Researcher: The target is a DUF7684 domain-containing protein from Caulobacter, possibly just one domain of it. The site spans a strand and the neighbouring helices and loops, and the binder is a nanobody.

Target sequence: MSTLAYLHLPPGAPPATLPVAAPFKAVLVLETPADPVWRARVSTWLVDSGCLYAMTWGAGCEAWHDAIDDAFIAAHPAGLPDDDQLIMTTWHDDESLDEVADFAAHAAVHPSGDLADALVLHIADRPHEAAVLATFRTPRPAC

Starting nanobody: QVQLQESGGGLVQPGGSLRLSCAASGTIIAFSVMGWYRQAPGKERELVASISPFDITSYAESVEGRFTISRDNVKNTLYLQMNSLKPEDTAMYYCRDFNTSSWGQGTQVTVSS

A model of the two together, with the target as the first chain:
């Protein structure tokens, strides 16, 4: 059984209480541009909270991907940990959100094992939980 | 400039095999999550296989047991070995690098009944 949770975070807002247990994977659904300082703060928060696989999609997804990598490196000044504690990051340009949801469900595999807990982090001015989560409800194999 | 160049597609009979290649330049695929997508005419694009920098692989249910993703880090080339091919495997196949958000041009696989 996997847990799929939703968290809306308007740009500039302080990080909220996570609705998932560590370790988890995260899909960042990015609707609005974000200040680099705030992006770095959210990225640090994700890393410190136990995110081991981050997938970014939308506005500034490459910059968010890089910020999460930077936050992980900064959290390990004595050197990177073993593979089962390394964060994986991907960014998804030229893909639909449906394609990212399929990737998150089936391809986002980590050396630590199954990351059963998934967070959809919605960076947007307004929440849209039902519509966003509908995309992430388990893509069904056509076979 | 990241370039991904697929090859190895073609026409094959059901039950046949093909090996697709994706030669990469401008990126080091050993450090990337890589994948193979396919798209049949009139259908949505489907992720069929992926491989992580840690060699952890994943497959679509429709191809598991028949397709094998691999890479050669010396040649910087991604592969898809496709066995027991079926008419429903007919599609354009694309290579993808998820760490540079790059796509190949595609190579056609046609399984004639």
């Amino acid at each position: 059984m996997s847990t799929l949770a939703y968290l809306h975070l308007p740009p500039g807002a302080p990080p909220a209480t996570l609705p998932v247990a560590a370790p988890f994977k995260a899909v960042l659904v990015l609707e609005t541009p974000a200040d680099p300082v705030w992006r770095a703060r959210v990225s640090t928060w994700l890393v410190d909270s136990g995110c081991l696989y981050a997938m970014t999609w939308g506005a500034g997804c490459e910059a968010w991907h890089d910020a999460i990598d930077d936050a992980f490196i900064a959290a390990h000044p004595a050197g990177l940990p073993d593979d089962d504690q390394l964060i994986m990051t991907t960014w998804h340009d030229d893909e639909s959100l449906d394609e990212v949801a399929d990737f998150a469900a089936h391809a986002a595999v980590h050396p630590s094992g199954d990351l059963a807990d998934a967070l959809v982090l919605h960076i947007a001015d307004r929440p849209h939980e039902a519509a966003v989560l509908a995309t992430f409800r388990t893509p069904r194999p056509a076979c | 400039q990241v370039q991904l160049q697929e090859s190895g597609g073609g026409l094959v009979q059901p039950g046949g095999s093909l090996r697709l290649s994706c030669a990469a330049s401008g990126t080091i695929i050993a450090f990337s999550v890589m994948g193979w997508y396919r798209q049949a005419p009139g259908k949505e694009r489907e992720l069929v296989a992926s491989i992580s920098p840690f060699d952890i692989t994943s497959y679509a249910e429709s191809v598991e047991g028949r397709f094998t993703i691999s890479r050669d880090n010396v040649k910087n080339t991604l592969y898809l070995q496709m066995n027991s091919l079926k008419p429903e495997d007919t599609a354009m196949y694309y290579c993808r690098d998820f760490n540079t958000s790059s796509w190949g041009q595609g190579t056609q696989v046609t399984v004639s009944s």

How do the two meet?

Modeller: All the structures and changes in binding here come from computation, with nothing measured. Numbering runs sequentially along each chain and follows no antibody scheme.

The binder's CDR3 lies along target residues Thr89 to Glu95. CDR2 meets the target around Met88 and from His106 to Pro111, while Val33 of CDR1 rests on target Thr90 and Phe103. On the polar side, binder Tyr37 hydrogen-bonds to target Glu95, and binder Arg96 and Arg45 form salt bridges with target Glu95 and Glu99, respectively. Each mutant is built on and compared with the best design so far, which we call the template.

Researcher: In the binder's CDR3, Phe98 sits against target Thr90, His92 and Phe103 and shares a backbone hydrogen bond with Trp91. What does Phe98Leu do?

Modeller: The mutant underperforms in silico. It has no reliable pose, so its contacts are uncertain. Leucine is still hydrophobic, but it probably cannot replace a broad, flat ring beside the target's histidine and phenylalanine.

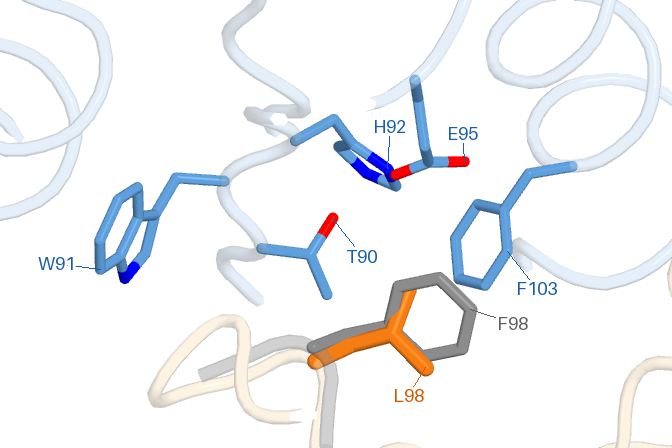
Phe98Leu near target Thr90, Trp91, His92 and Phe103, with the old side chain in gray, the new one in orange and target residues in blue. Throughout, dashed lines are the polar contacts of just the one model drawn; a bond that most other predictions lack is treated as absent in the text.

Researcher: Phe54, in CDR2, contacts target Asp83, Leu86, Met88 and Pro111. How does Phe54Leu fare?

Modeller: Predicted binding is greatly reduced, and the mutant cannot be placed with confidence. The ring spans residues from separate stretches of the target, and a smaller side chain may be unable to reach them together.

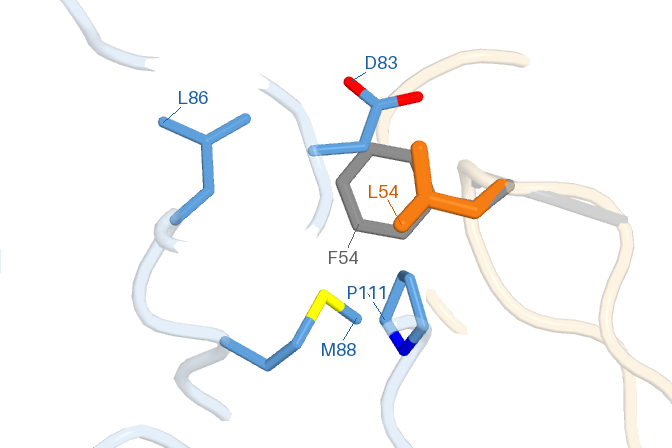
Phe54Leu laid onto the earlier design's pose, with target Asp83, Leu86, Met88 and Pro111.

Researcher: Nearby, binder Ile56 rests on the target loop of Val109, His110 and Pro111. What about Ile56Trp?

Modeller: It is far inferior by the score. No dependable arrangement emerges, but a plausible reading is that the rigid indole is too large for the space against this loop.

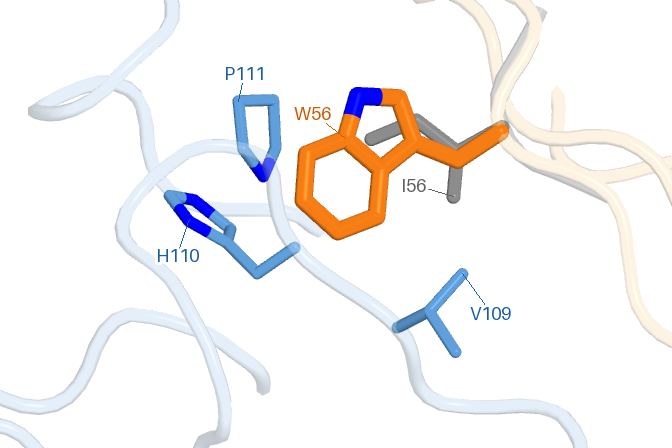
Ile56Trp beside target Val109, His110 and Pro111.

Researcher: Ser52 of CDR2 only grazes target Met88. What happens with Ser52Asp?

Modeller: That substitution is expected to hurt. The pose is uncertain, though a negative charge beside methionine might lose contact with water without gaining a partner in return.

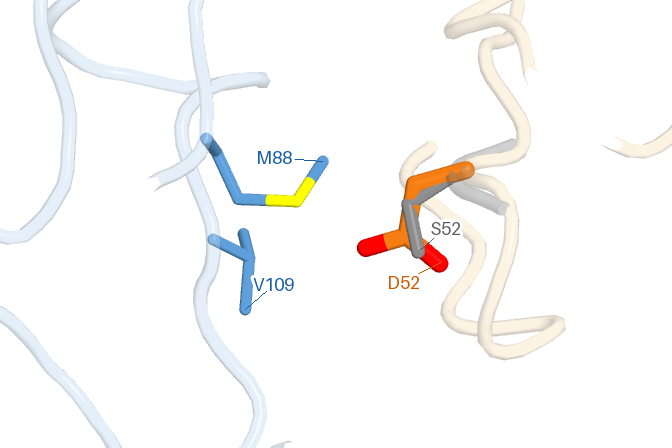
Ser52Asp with target Met88 and Val109.

Researcher: And Ser50Asp, where the CDR2 serine has only slight contact with target Ala107?

Modeller: This mutant underperforms by a wide margin in silico and has no trustworthy pose. Alanine offers nothing to balance a carboxylate, so the charge, the added size or both may be responsible.

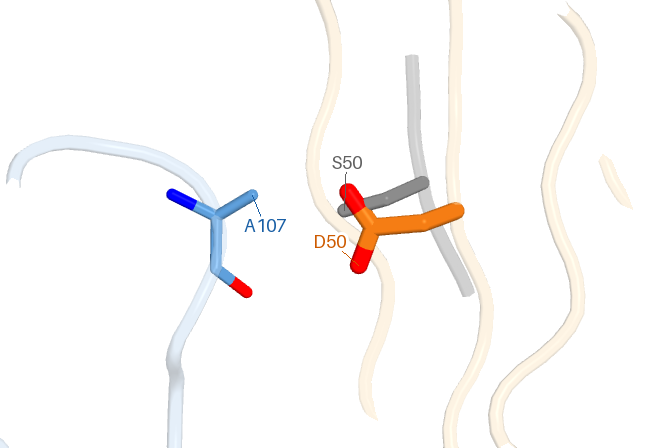
Ser50Asp next to target Ala107.

Researcher: Ile56Thr replaces the binder isoleucine that lies on target Val109, His110 and Pro111. What is the result?

Modeller: Predicted binding falls sharply, and the new contacts are unresolved. Threonine branches like isoleucine but is shorter and polar, so it presumably gives the loop too little hydrophobic surface.

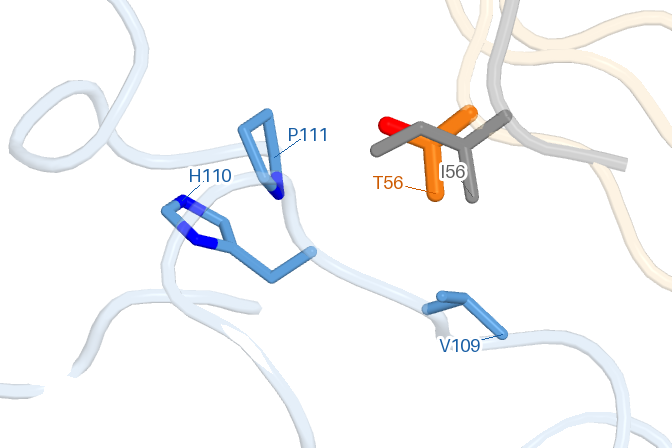
Ile56Thr at the target loop of Val109, His110 and Pro111.

Researcher: In CDR3, Ser101 lies against target Trp91 and hydrogen-bonds to the backbone of Asp93. How does Ser101Thr compare?

Modeller: It is much inferior to the template by the score, with no settled placement. Threonine retains a hydroxyl, which suggests that its extra methyl crowds the site or turns the hydroxyl away from its partner.

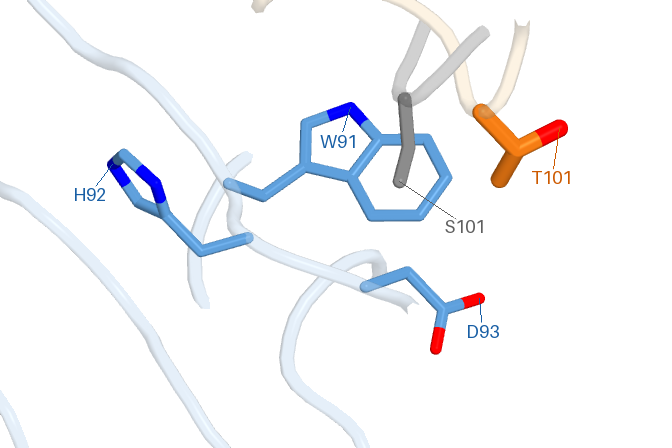
Ser101Thr with target Trp91, His92 and Asp93.

Researcher: Its binder neighbour Thr100 just brushes target Trp91. What does Thr100Leu do?

Modeller: Predicted binding is essentially unchanged, and the template keeps threonine. Leucine also just brushes Trp91, so its additional hydrophobic surface seems to find little to cover.

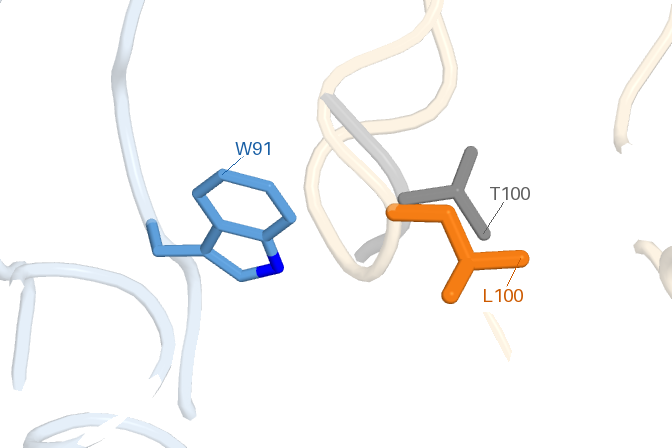
Thr100Leu beside target Trp91.

Researcher: What about Ser101Val, at the binder serine that touches target Trp91 and bonds to the Asp93 backbone?

Modeller: It is expected to hurt a great deal. The pose is too doubtful to read, but valine has no hydroxyl for that bond, and its branched shape may fit as poorly as threonine's appears to.

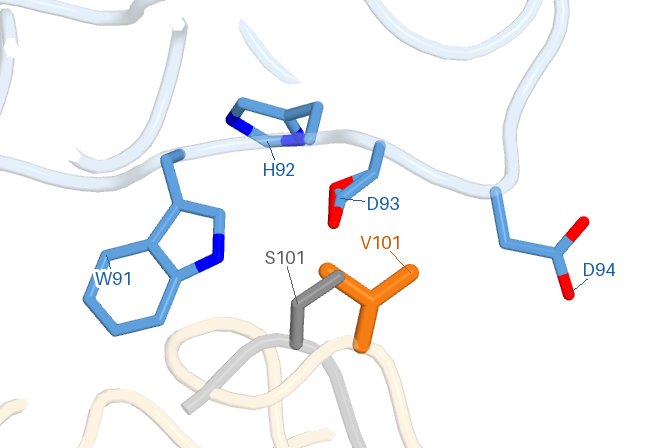
Ser101Val near target Trp91, His92, Asp93 and Asp94.

Researcher: Asn99 of CDR3 hydrogen-bonds to the backbone of target Thr89, while its own backbone bonds to Trp91. How does Asn99Trp fare?

Modeller: Predicted binding is reduced, and no clear binding geometry emerges. A bulky indole probably cannot reproduce the small amide's bond to the target strand.

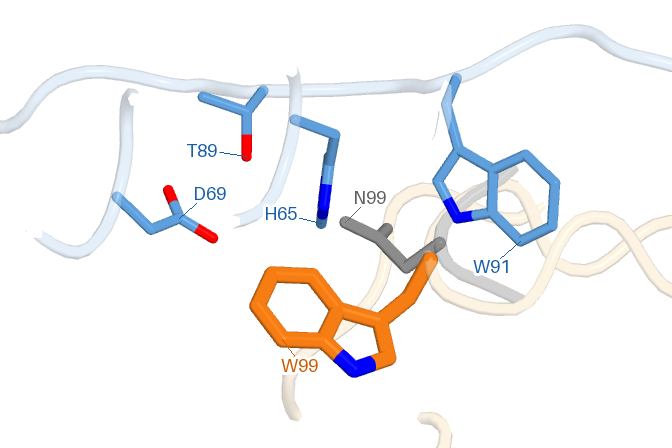
Asn99Trp among target His65, Asp69, Thr89 and Trp91.

Researcher: Ser101Arg puts a positive charge where the binder's serine meets target Trp91 and the Asp93 backbone. What follows?

Modeller: The mutant strongly underperforms in silico and cannot be positioned reliably. Despite the acidic target residues nearby, arginine is likely too long for a spot where serine bonds at close range.

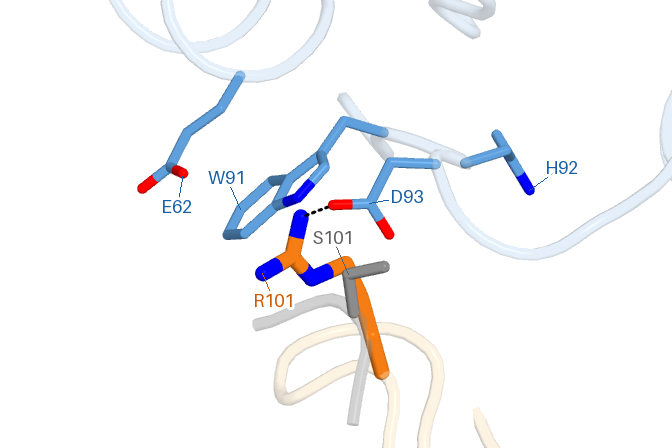
Ser101Arg with target Glu62, Trp91, His92 and Asp93.

Researcher: What does Ile56Phe do to the binder, given the isoleucine's contacts with target Val109, His110 and Pro111?

Modeller: It is far inferior by the score. The contacts cannot be assigned with confidence, but as with tryptophan, an aromatic ring may be too wide and rigid here.

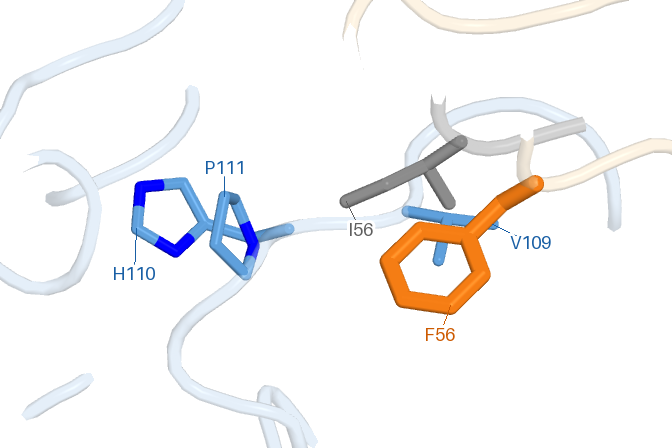
Ile56Phe alongside target Val109, His110 and Pro111.

Researcher: And Ile56Leu, replacing the same isoleucine against the same target loop?

Modeller: Predicted binding is greatly improved, and this mutant becomes the template. Leucine touches the same Val109, His110 and Pro111, so the contacts alone do not explain the gain. It matches isoleucine in size and hydrophobicity but branches one carbon farther from the backbone, which may let it settle more comfortably. That would fit a site that is selective for shape and suits neither rings nor a small polar group.

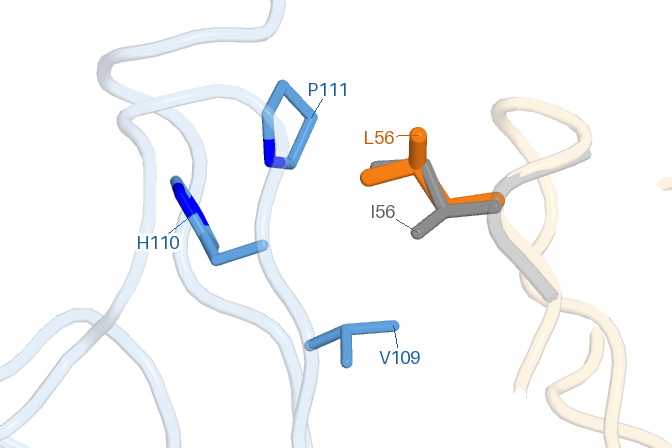
Ile56Leu facing target Val109, His110 and Pro111.

Researcher: In this template, Ser58 of CDR2 hydrogen-bonds to the backbone of target His106 and rests on Ala107. What happens with Ser58Gly?

Modeller: It is expected to hurt considerably. Glycine keeps only a faint contact with His106. Binder Ser50 now lies against Ala107, but in CDR3, Phe98 loses its backbone bond with target Trp91 and Asn99 loses its bond to the Thr89 backbone. Removing the side chain may loosen CDR2 and shift how the whole binder sits.

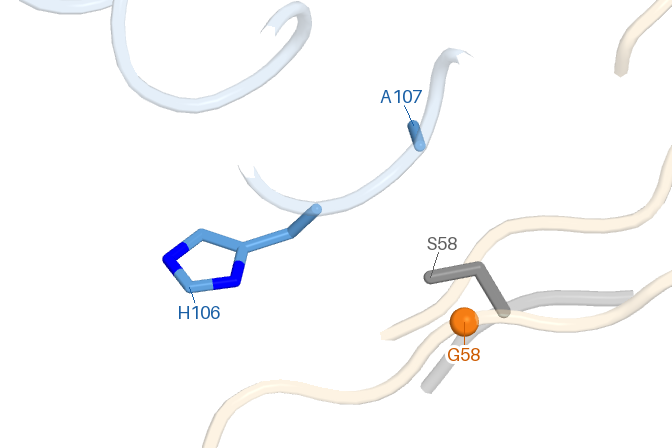
Ser58Gly near target His106 and Ala107.

Researcher: Binder Ser52 has no consistent target contact in the template. How does Ser52Asn compare?

Modeller: It is far superior by the score and joins Leu56 in the template. Asn52 lies against target Met88 and hydrogen-bonds to the backbone of Val109. Meanwhile, binder Pro53 loses its contact with Met88, and Ser58 loses its bond to the target His106 backbone, but the new interactions apparently outweigh those losses. Asparagine is neutral and can donate a hydrogen bond, which may explain why it differs from the similarly sized aspartate, although that mutant still carries Ile56.

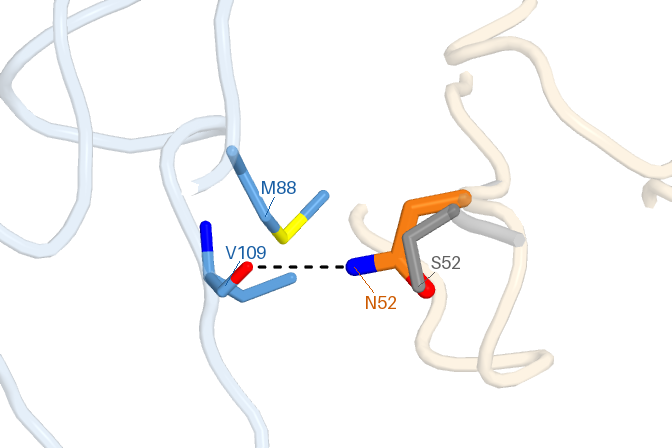
Ser52Asn beside target Met88 and Val109.

Researcher: What about Thr100Asn, at the CDR3 threonine that lightly touches target Trp91?

Modeller: The mutant outperforms the template in silico, so Asn100 is carried forward with Asn52 and Leu56. Its contact with Trp91 remains marginal and does not account for the gain. An effect on the loop's preferred shape is possible, but that is conjecture.

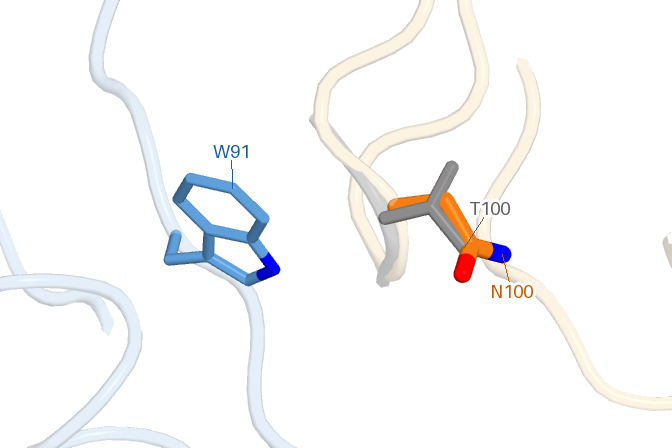
Thr100Asn next to target Trp91.

Researcher: Binder Asn99 now hydrogen-bonds to target His65 and the Thr89 backbone, and its own backbone bonds to Trp91. What does Asn99His do?

Modeller: Predicted binding is much reduced. Histidine keeps the backbone bond to Trp91 and leans on His65, but the side-chain hydrogen bonds are gone. Together with the tryptophan mutant, this suggests that the position depends on the amide's particular reach and bonding geometry.

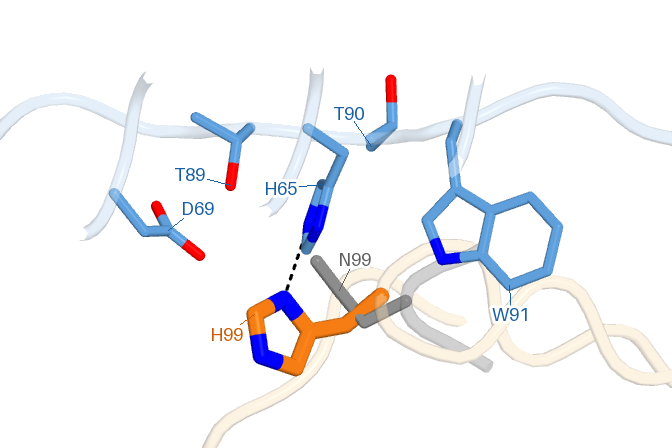
Asn99His among target His65, Asp69, Thr89, Thr90 and Trp91.

Researcher: Binder Ser58 now only skims target His106 and Ala107. How does Ser58Leu fare?

Modeller: It underperforms heavily in silico. Leucine makes fuller contact with both residues, so added contact is no guide to the outcome here. With glycine also disfavored, serine may offer about the size and polarity this spot accommodates, even without its earlier hydrogen bond.

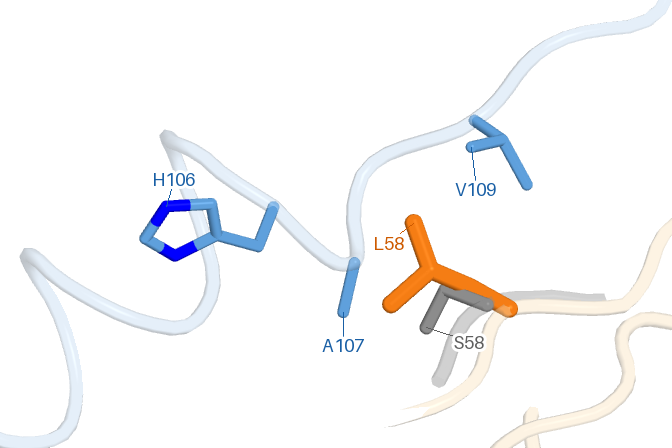
Ser58Leu with target His106, Ala107 and Val109.

Researcher: Which design comes out best overall?

Modeller: The one combining Ser52Asn, Ile56Leu and Thr100Asn. It is far superior to the starting nanobody by the score, and its interface is predicted with confidence.

Final sequence: QVQLQESGGGLVQPGGSLRLSCAASGTIIAFSVMGWYRQAPGKERELVASINPFDLTSYAESVEGRFTISRDNVKNTLYLQMNSLKPEDTAMYYCRDFNNSSWGQGTQVTVSS

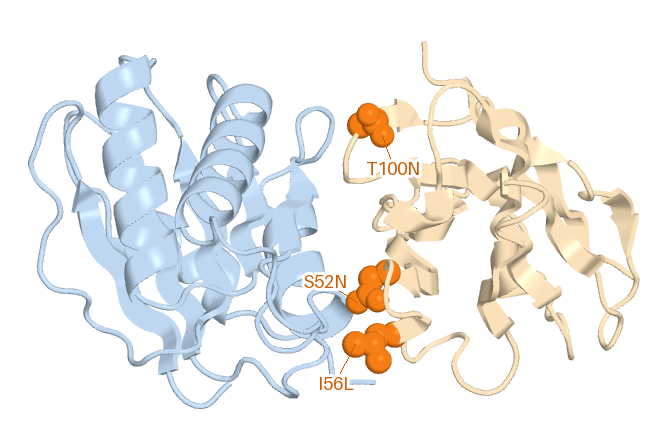
The whole final complex, with the target in pale blue, the binder in pale orange and the side chains changed by Ser52Asn, Ile56Leu and Thr100Asn as orange spheres.

Researcher: What does this target want from a binder?

Modeller: In CDR2, the predictions favor closely fitted side chains: an aromatic Phe54 across target Asp83, Leu86, Met88 and Pro111, an aliphatic Leu56 on the Val109 to Pro111 loop, and a neutral amide, Asn52, bonding to that loop's backbone. They also favor keeping the small serines at binder positions 50 and 58.

In CDR3, they favor the ring of Phe98 against target Thr90, His92 and Phe103, the amide of Asn99 bonding to target His65 and the Thr89 backbone, and a compact Ser101 beside target Trp91 and Asp93. Asparagine is preferred at binder position 100 for reasons that remain unclear. Binder Val33 adds hydrophobic contact, while Tyr37, Arg45 and Arg96 engage the target's acidic patch at Glu95 and Glu99, although no mutant tests these positions.

The predictions argue against aspartate at binder positions 50 and 52, leucine in place of Phe54 or Phe98, rings at 56 or 99, threonine at 56, glycine or leucine at 58, and branched or long side chains at 101. Across the site, they favor matched shape and well-placed neutral hydrogen bonds over added bulk or charge.